# Shaping an antibody interface against a MoaD/ThiS family protein

How does an antibody hold a small protein by a patch that is partly greasy and partly polar? The site here mixes aromatic rings, methionines and leucines with acidic side chains and a tail ending in glycines. Burying the nonpolar groups is favorable, but any polar group buried alongside them needs a partner to replace the water it loses.

The target is a MoaD/ThiS family protein from an Acidobacteriota bacterium, and the binder is an antibody Fv. All structures and outcomes here come from computer prediction, and none is measured.

Target sequence: MIELEYNLMLAELAGKSGETLDIGASLPLPELEARLGFPPDSVGMLLINGAWAPLDSVIKDGDFVQLYPHMEGG

Starting design: VH: QVQLVQSGAEVKKPGASVKVSCKASGYTFLSYFIVWVRQAPGQGLEWMGDLITFYDLIFYSENFKGRVTMTRDTSTSTVYMELSSLRSEDTAVYYCARGDEDYQALDHWGQGTLVTVSS VL: DIQMTQSPSSLSASVGDRVTITCQASQDISDYLSWYQQKPGKAPKLLIYYADNLEDGVPSRFSGSGSGQDYTLTISSLQPEDFATYYCLQYYGSPATFGQGTKLEIK

The predicted pose of the binder on its target:
Amino acid sequence: MIELEYNLMLAELAGKSGETLDIGASLPLPELEARLGFPPDSVGMLLINGAWAPLDSVIKDGDFVQLYPHMEGG
Amino acid sequence: QVQLVQSGAEVKKPGASVKVSCKASGYTFLSYFIVWVRQAPGQGLEWMGDLITFYDLIFYSENFKGRVTMTRDTSTSTVYMELSSLRSEDTAVYYCARGDEDYQALDHWGQGTLVTVSS
Amino acid sequence: DIQMTQSPSSLSASVGDRVTITCQASQDISDYLSWYQQKPGKAPKLLIYYADNLEDGVPSRFSGSGSGQDYTLTISSLQPEDFATYYCLQYYGSPATFGQGTKLEIK
């Protein structure tokens, strides 16, 4: 199980501010996006357990995952 | 053109605090993050932390543990770094630099701010 | 924390020489590596981003290569203005880490 937090417009896209999800042992971010029904490349910043992680990180069972949309250009 | 203009040099006594400003211009302030880097005399570059301006998220280096505070003022496109409990090894040039979300490279740097800590 | 081992720490070379500088990360950093040039009394200047992309305005004699843990900066034909200290930076999320630097002296 992971704990998910959805920030800014991602909360509206998800229809909730957070949830818990069973991913098995691990899941890459693009597969998580697909499973959540998000368009590809919806996440601009990924935090794993409070730390800034690259978007190519693998999310693991037990992680606290915070998802942010891309920074908006002007 | 992109510019990062820092506040002027400071001379401080041990135990004091210093607050360095970095004013950004020539780009959309919230579209890039800001990194603070310092360089002691004759030494290499040291990452101090970053402020993700769009989300107002801050990640500090553990080497400074509780002595560094970073803030932003979006109305003036300015970021600040405050280092407290100064000691002689904090004598360094302090740089701000902007980073881009896609490549995480520091493409523009401020001119640097010399902070001298002496008794 | 990801450690960066930059080598050599210093070197001397002649105008026209091919120079290489290496950085090794303690783990795979997925090309989140950039190279900087710093001249005395000046702020660092970005040369190469994302392992092998040349920053606009940087002469084409500079190039970057590598992947995974091992990265290289190459100057194909050294010029007098290339006298400087060079740093790599890994920025595979926070915390970021600079290499120790390479001081390049022109003979």
């Amino acid at each position: 199980m992971i704990e998910l937090e959805y920030n800014l417009m991602l909360a509206e896209l998800a229809g909730k501010s957070g949830e818990t999800l069973d991913i098995g042992a691990s899941l890459p971010l693009p597969e998580l996006e697909a499973r959540l029904g998000f368009p590809p490349d919806s996440v601009g910043m990924l935090l794993i357990n409070g730390a800034w992680a690259p978007l190519d990180s693998v999310i693991k069972d037990g992680d606290f995952v915070q998802l942010y949309p891309h920074m908006e250009g002007g | 053109q992109v510019q990062l203009v820092q506040s002027g040099a400071e001379v401080k006594k041990p135990g004091a605090s210093v607050k360095v400003s970095c004013k950004a211009s020539g780009y959309t302030f919230l579209s890039y993050f800001i990194v603070w880097v310092r360089q002691a005399p004759g030494q290499g570059l040291e990452w101090m932390g970053d402020l993700i301006t769009f989300y107002d998220l801050i990640f500090y280096s553990e080497n400074f543990k509780g002595r560094v505070t970073m803030t932003r003022d979006t109305s003036t496109s300015t970021v600040y770094m405050e280092l407290s409990s100064l000691r002689s090894e904090d004598t360094a040039v302090y740089y701000c630099a902007r980073g881009d979300e896609d490549y995480q490279a520091l493409d523009h740097w401020g001119q640097g701010t010399l902070v001298t800590v002496s008794s | 924390d990801i450690q960066m081992t930059q080598s050599p720490s210093s070197l001397s070379a002649s105008v026209g020489d091919r120079v290489t500088i290496t950085c090794q990360a303690s783990q795979d950093i997925s090309d989140y590596l950039s190279w900087y040039q710093q001249k005395p009394g000046k702020a660092p200047k970005l040369l190469i981003y994302y392992a092998d992309n040349l920053e606009d305005g940087v002469p084409s004699r500079f190039s970057g290569s590598g992947s995974g843990q091992d990265y290289t900066l190459t100057i194909s034909s050294l010029q007098p203005e290339d006298f400087a200290t060079y740093y790599c930076l890994q920025y595979y999320g926070s915390p970021a880490t600079f290499g120790q630097g390479t001081k390049l002296e022109i003979k």

HC and LC mark the antibody's heavy and light chains, each numbered sequentially, and residues without either label belong to the target. At the start, HC Phe33, HC Ile52, HC Phe59, HC Gln104, LC Tyr91 and LC Ser94 surround the target's Trp52. HC Tyr55 lies against Leu8, Met45, Tyr68 and Met71, while HC Glu101 hydrogen-bonds to His70 and the Met71 backbone. Each round alters the working design, meaning the best one so far.

## Round 1: HC T28F

Introducing HC T28F leaves predicted affinity about where it was. In CDR-H1, HC Thr28 only grazes the target's terminal Gly74, whereas phenylalanine lies against Gly73 and Gly74. A glycine tail offers little surface to bury, which may be why the ring earns nothing. The change is dropped.

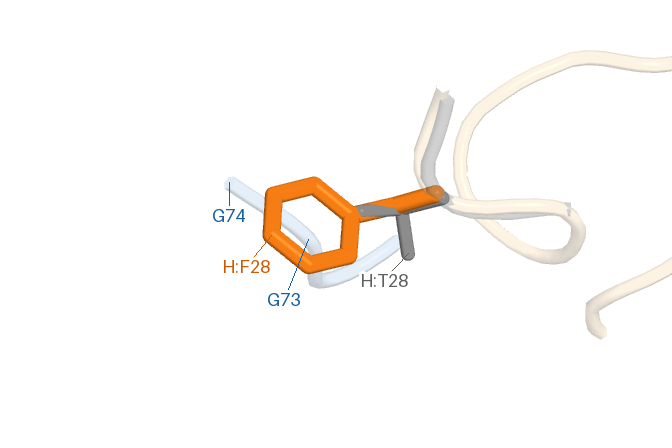
HC T28F beside target Gly73 and Gly74, with the old side chain gray, the new one orange and target residues blue. Dashes in these pictures mark polar contacts in a single prediction; the discussion ignores those that don't recur across predictions.

## Round 2: HC S31T + HC L57I + LC Y92K

With HC S31T + HC L57I + LC Y92K applied, binding is predicted to weaken. HC Thr31 touches Glu72 but lacks serine's hydrogen bond to its backbone. HC Ile57 keeps Tyr68 and gives up Leu47. LC Lys92 stays against Pro54 without tyrosine's hydrogen bond to Asp56, although LC Tyr32 now engages both.

LC Tyr91 and LC Ser94 also leave Trp52. Any of these losses could matter, and the set is discarded.

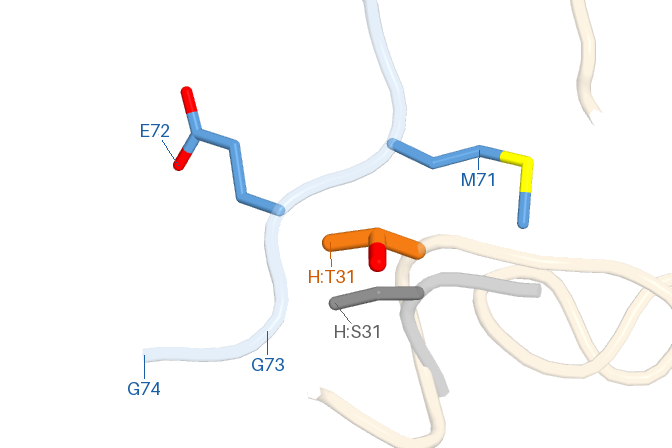
HC S31T with target Met71, Glu72, Gly73 and Gly74.

## Round 3: HC F33L + HC Y55P + HC F59Y

The predicted interface for HC F33L + HC Y55P + HC F59Y is far worse than the working design's. The variant cannot be placed reliably, so only the old contacts can guide us. Both phenylalanines border Trp52, and HC Tyr55 covers the patch around Met45 and Tyr68. Proline would remove that ring and constrain CDR-H2, a plausible cause, though the other changes may contribute. None is kept.

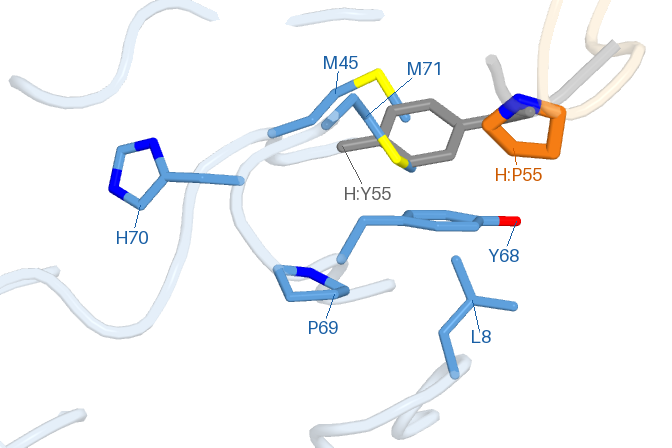
HC Y55P with target Leu8, Met45, Tyr68, Pro69, His70 and Met71.

## Round 4: HC F59H + LC S94V

Judged against the working design, HC F59H + LC S94V greatly diminishes predicted binding, and no dependable arrangement of the complex emerges. HC Phe59 normally rests on Leu47, Ala51 and Trp52, a nonpolar setting that may suit histidine poorly. Valine at LC 94 also puts a branched side chain where serine meets Trp52. Both changes are set aside.

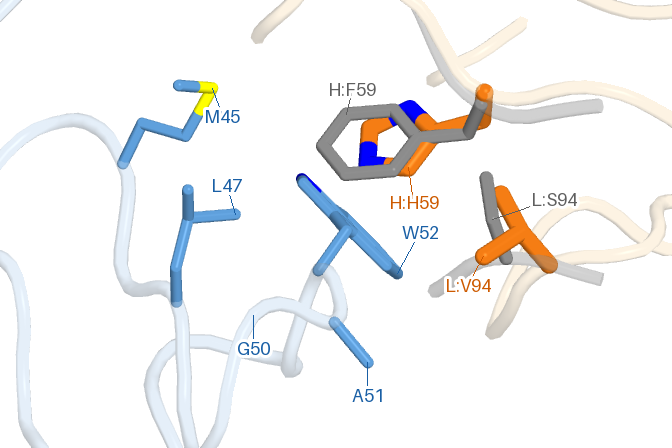
HC F59H and LC S94V with target Met45, Leu47, Gly50, Ala51 and Trp52.

## Round 5: HC Y55L + HC L57R

The HC Y55L + HC L57R variant's modelled grip is far looser than before, and its position on the target is uncertain. Leucine removes the broad ring at HC 55, while arginine brings charge to where HC Leu57 meets Leu47 and Tyr68. Either could spoil this largely nonpolar contact, and the starting design remains in place.

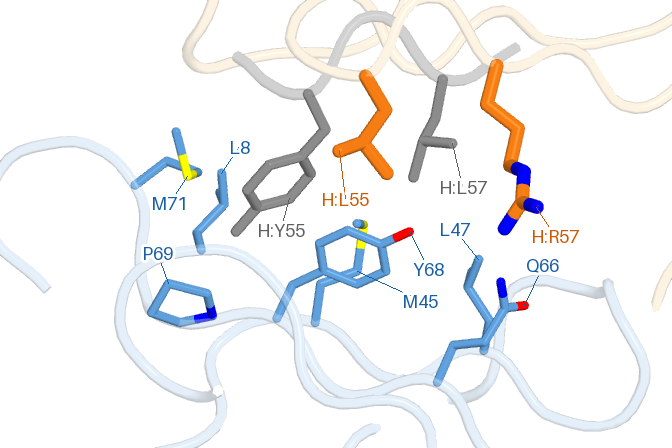
HC Y55L and HC L57R with target Leu8, Met45, Leu47, Tyr68, Pro69 and Met71.

## Round 6: HC Y55F + HC Q104K

The prediction for HC Y55F + HC Q104K is improved binding. HC Phe55 keeps Leu8, Met45 and Tyr68, loses Met71, and touches Pro69 where tyrosine hydrogen-bonded to its backbone. HC Lys104, in CDR-H3, lies against Trp52 as glutamine did. Nearby, HC Leu57 gains Met45 and LC Tyr32 gains Pro54, while LC Ser94 loses its packing with Trp52.

Phenylalanine may be cheaper to bury, and lysine may benefit from the indole ring or the target's net negative charge. The credit cannot be divided, and both changes enter the working design.

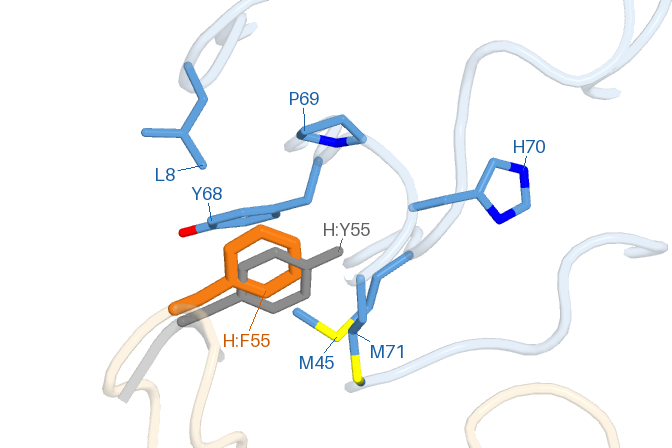
HC Y55F with target Leu8, Met45, Tyr68, Pro69, His70 and Met71.

## Round 7: HC L57I

Introducing HC L57I roughly preserves predicted affinity. Leucine touches Met45 and Tyr68, and isoleucine only Tyr68, so the Met45 contact from this position seems dispensable. This also makes the swap a less likely culprit in round 2. Leucine stays.

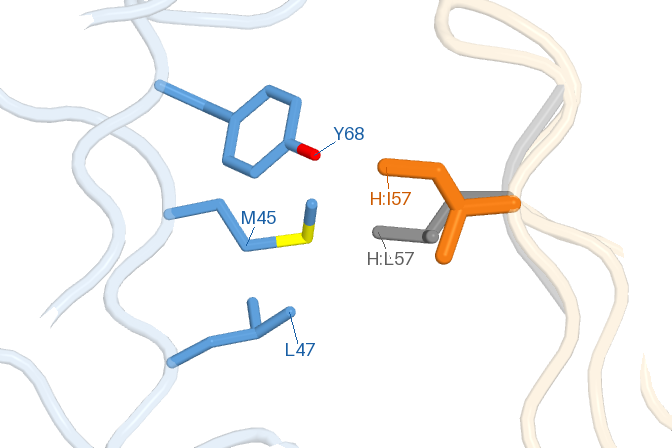
HC L57I with target Met45, Leu47 and Tyr68.

## Round 8: LC G93I

With LC G93I applied, binding is expected to stay about the same. In CDR-L3, LC Gly93 hardly reaches Trp52, while isoleucine meets Ala51 and Ala53, and HC Phe55 regains Met71. There is evidently room for a side chain, but the added contacts bring no clear gain. Glycine is retained.

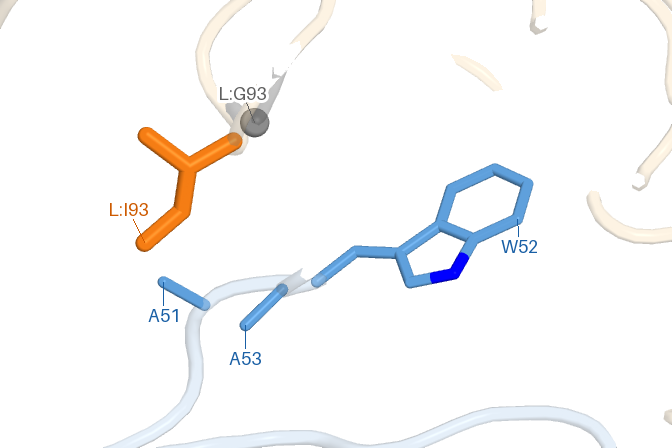
LC G93I with target Ala51, Trp52 and Ala53.

## Round 9: HC F54A + HC L57I + HC A105Y

The predicted interface for HC F54A + HC L57I + HC A105Y is better than the working design's. HC Ala54 keeps Met71 but gives up phenylalanine's contact with Glu72. HC Ile57 again touches only Tyr68, and HC 105 has no lasting target contact as alanine or tyrosine. Elsewhere, HC Phe33 and HC Phe55 gain Met71, and HC Ser31 forms a backbone-to-backbone hydrogen bond with Glu72.

Removing a ring may let the target's tail settle closer, or HC Tyr105 may act indirectly through CDR-H3. Neither is tested alone, and all three changes carry forward.

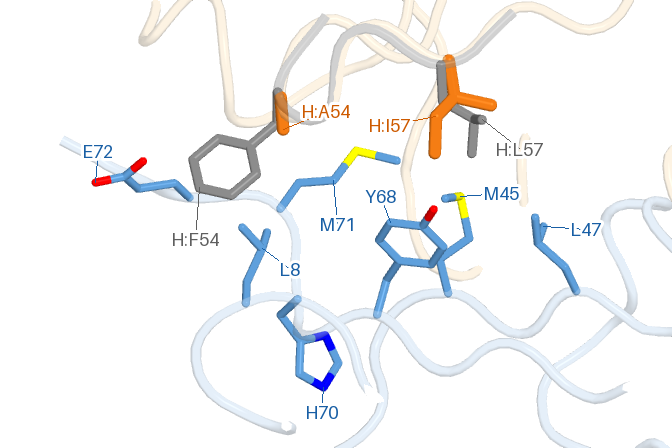
HC F54A and HC L57I with target Leu8, Met45, Leu47, Tyr68, His70, Met71 and Glu72.

## Round 10: HC F33W + LC Y92L

Compared with the working design, HC F33W + LC Y92L gives much poorer predicted binding. HC Trp33 still meets Trp52 and Met71, and LC Leu92 still meets Pro54. The backbone-to-backbone bond between HC Ser31 and Glu72 disappears, but the contacts hardly explain so large a fall. Crowding by tryptophan or loss of the ring against Pro54 could contribute. The pair is dropped.

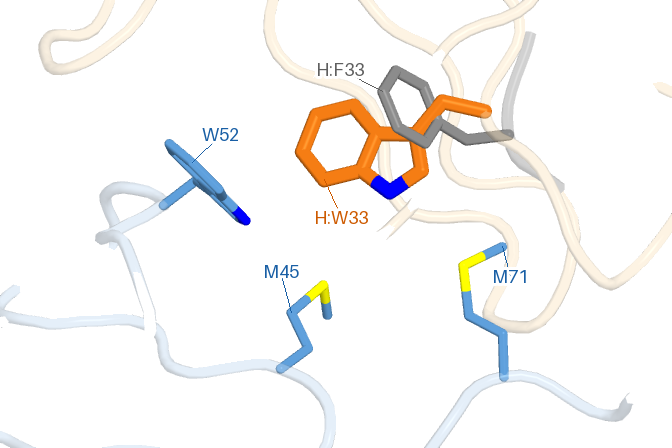
HC F33W with target Met45, Trp52 and Met71.

## Round 11: HC T28N

The HC T28N variant's modelled grip is about as tight as before. Threonine now rests against Gly74, whereas asparagine only brushes Glu72, Gly73 and Gly74. Together with round 1, this suggests that HC 28 contributes little. Threonine stays.

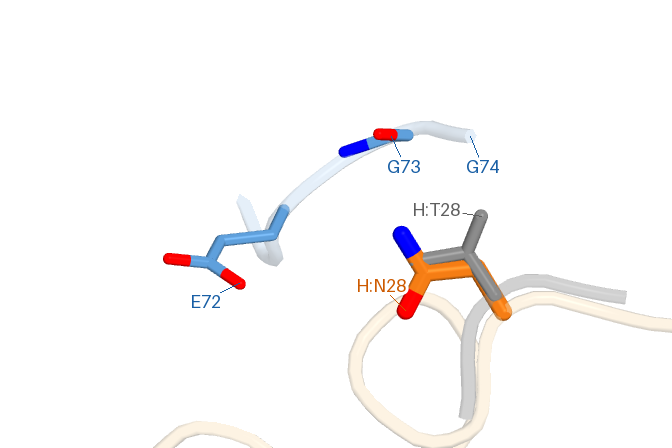
HC T28N with target Glu72, Gly73 and Gly74.

## Round 12: LC Y92F + LC G93W + LC S94M

The prediction for LC Y92F + LC G93W + LC S94M is severely impaired binding, with no trustworthy placement on the target. In the working design, LC Tyr92 lies against Pro54, LC Gly93 skims Trp52, and the LC Ser94 backbone hydrogen-bonds to that of Trp52. Although isoleucine fits at LC 93, tryptophan and methionine together may overfill the space. None of these changes is adopted.

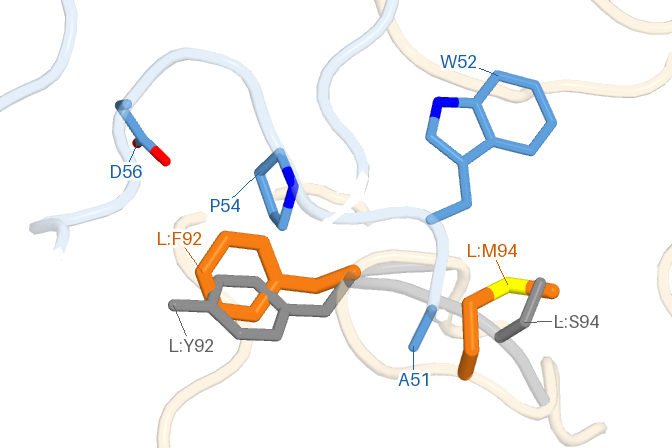
LC Y92F and LC S94M, overlaid on the earlier design's pose, with target Ala51, Trp52, Pro54 and Asp56.

## Round 13: HC F55L + LC Y92V

Introducing HC F55L + LC Y92V sharply lowers predicted affinity. HC Phe55 spans Leu8, Met45, Tyr68, Pro69 and Met71, but leucine reaches only Tyr68. LC Val92 keeps the Pro54 contact. The uncovered patch is an appealing explanation, consistent with rounds 3 and 5, though every variant lacking LC Tyr92 also fares poorly. Both aromatic residues stay.

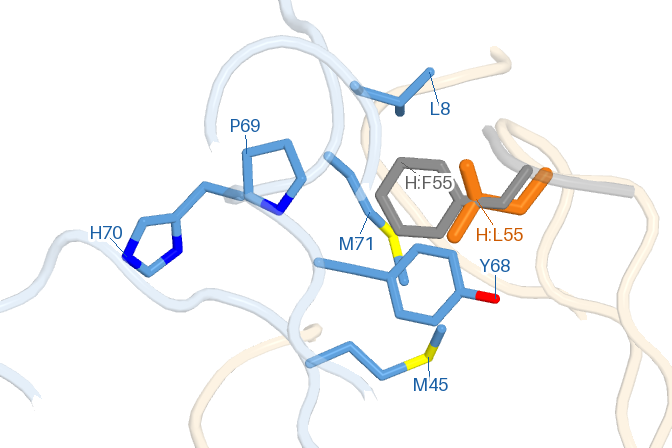
HC F55L with target Leu8, Met45, Tyr68, Pro69, His70 and Met71.

## Round 14: HC D102K

With HC D102K applied, binding is predicted to strengthen. Neither aspartate nor lysine holds a steady target contact from this CDR-H3 position. HC Asp50 gains contact with Trp52, while HC Ser31 loses its hydrogen bonds to the Glu72 backbone.

These shifts do not readily explain the gain. Reversing a negative charge near an acidic target may help at longer range, or the loop may sit differently. HC Lys102 joins the working design.

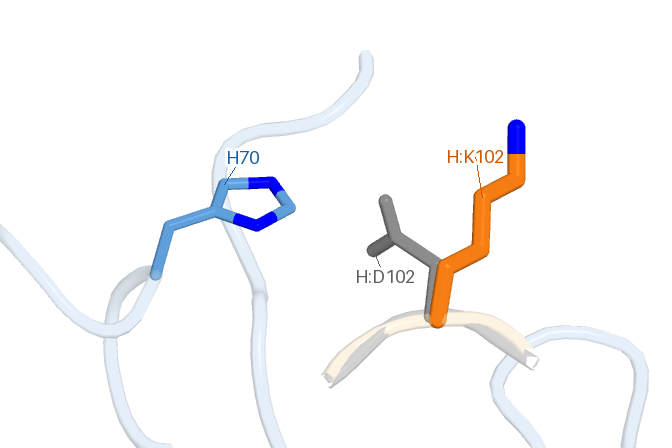
HC D102K with target His70.

## Round 15: HC K104Y

The predicted interface for HC K104Y is worse than the working design's. Tyrosine keeps Trp52 and adds Pro54, and LC Ser94 recovers its backbone hydrogen bond with Trp52. More contact is therefore no guarantee. Lysine's charge or flexibility may be worth more here than a ring, and it is retained.

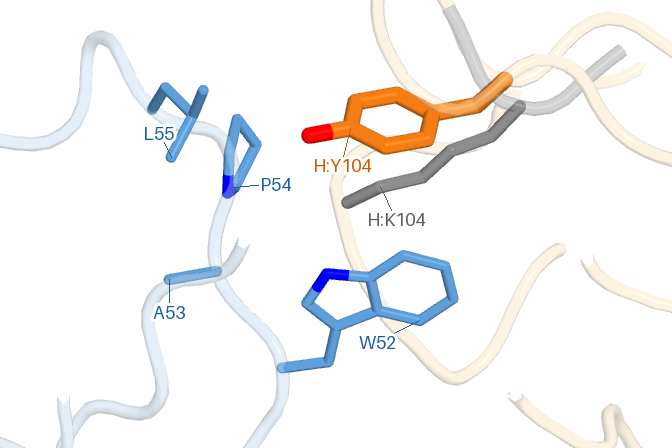
HC K104Y with target Trp52, Ala53, Pro54 and Leu55.

## Round 16: HC T28S + HC A54D + HC F55Y

Judged against the working design, HC T28S + HC A54D + HC F55Y diminishes predicted binding. HC Ser28 only skims Glu72 and Gly73, where threonine rested on Gly73. HC Asp54 keeps Met71 and hydrogen-bonds to the Glu72 backbone. HC Tyr55 retains most of phenylalanine's packing and bonds to the backbone of Pro69, His70 and Met71.

The new bonds may not repay the cost of stripping water from polar groups, and aspartate adds negative charge near Glu72. The set is not kept.

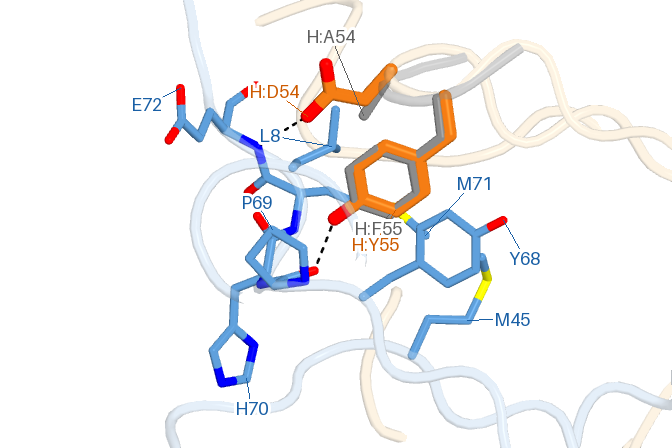
HC F55Y and HC A54D with target Leu8, Met45, Tyr68, Pro69, His70, Met71 and Glu72.

## What this target wants from a binder

The best design comes from round 14 and carries HC F54A + HC Y55F + HC L57I + HC D102K + HC Q104K + HC A105Y. Its predicted binding is far better than the starting design's, and its interface is modelled with confidence.

Final design: VH: QVQLVQSGAEVKKPGASVKVSCKASGYTFLSYFIVWVRQAPGQGLEWMGDLITAFDIIFYSENFKGRVTMTRDTSTSTVYMELSSLRSEDTAVYYCARGDEKYKYLDHWGQGTLVTVSS VL: DIQMTQSPSSLSASVGDRVTITCQASQDISDYLSWYQQKPGKAPKLLIYYADNLEDGVPSRFSGSGSGQDYTLTISSLQPEDFATYYCLQYYGSPATFGQGTKLEIK

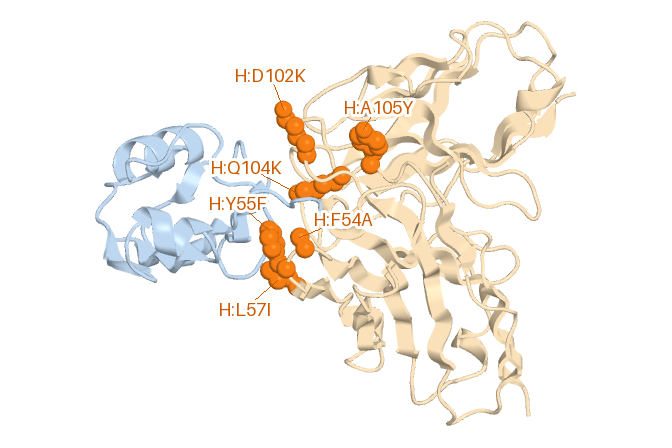
The final complex, with the target pale blue, the binder pale orange and side chains that differ from the start as orange spheres.

The predictions favor nonpolar cover for the target's Trp52, Met45, Tyr68 and Met71. HC Phe33, HC Ile52 and HC Phe59 gather around Trp52, and a ring at HC 55, phenylalanine in the best design, spans the patch from Leu8 to Met71. Alanine suffices at HC 54, and either leucine or isoleucine serves at HC 57. LC Tyr32 and LC Tyr92 cover Pro54.

Around this core, the favored design keeps HC Glu101 bonded to His70 and the Met71 backbone, with lysines at HC 102 and HC 104. HC 28 appears tolerant, and LC 93 accepts isoleucine without benefit.

The predictions disfavor tyrosine at HC 104. They also disfavor variants that remove the ring at HC 55, replace HC Phe33, HC Phe59 or LC Tyr92, enlarge LC Ser94, or put aspartate at HC 54, although those changes are only seen in combinations. Extra contacts and hydrogen bonds alone do not reliably improve predicted binding to this site.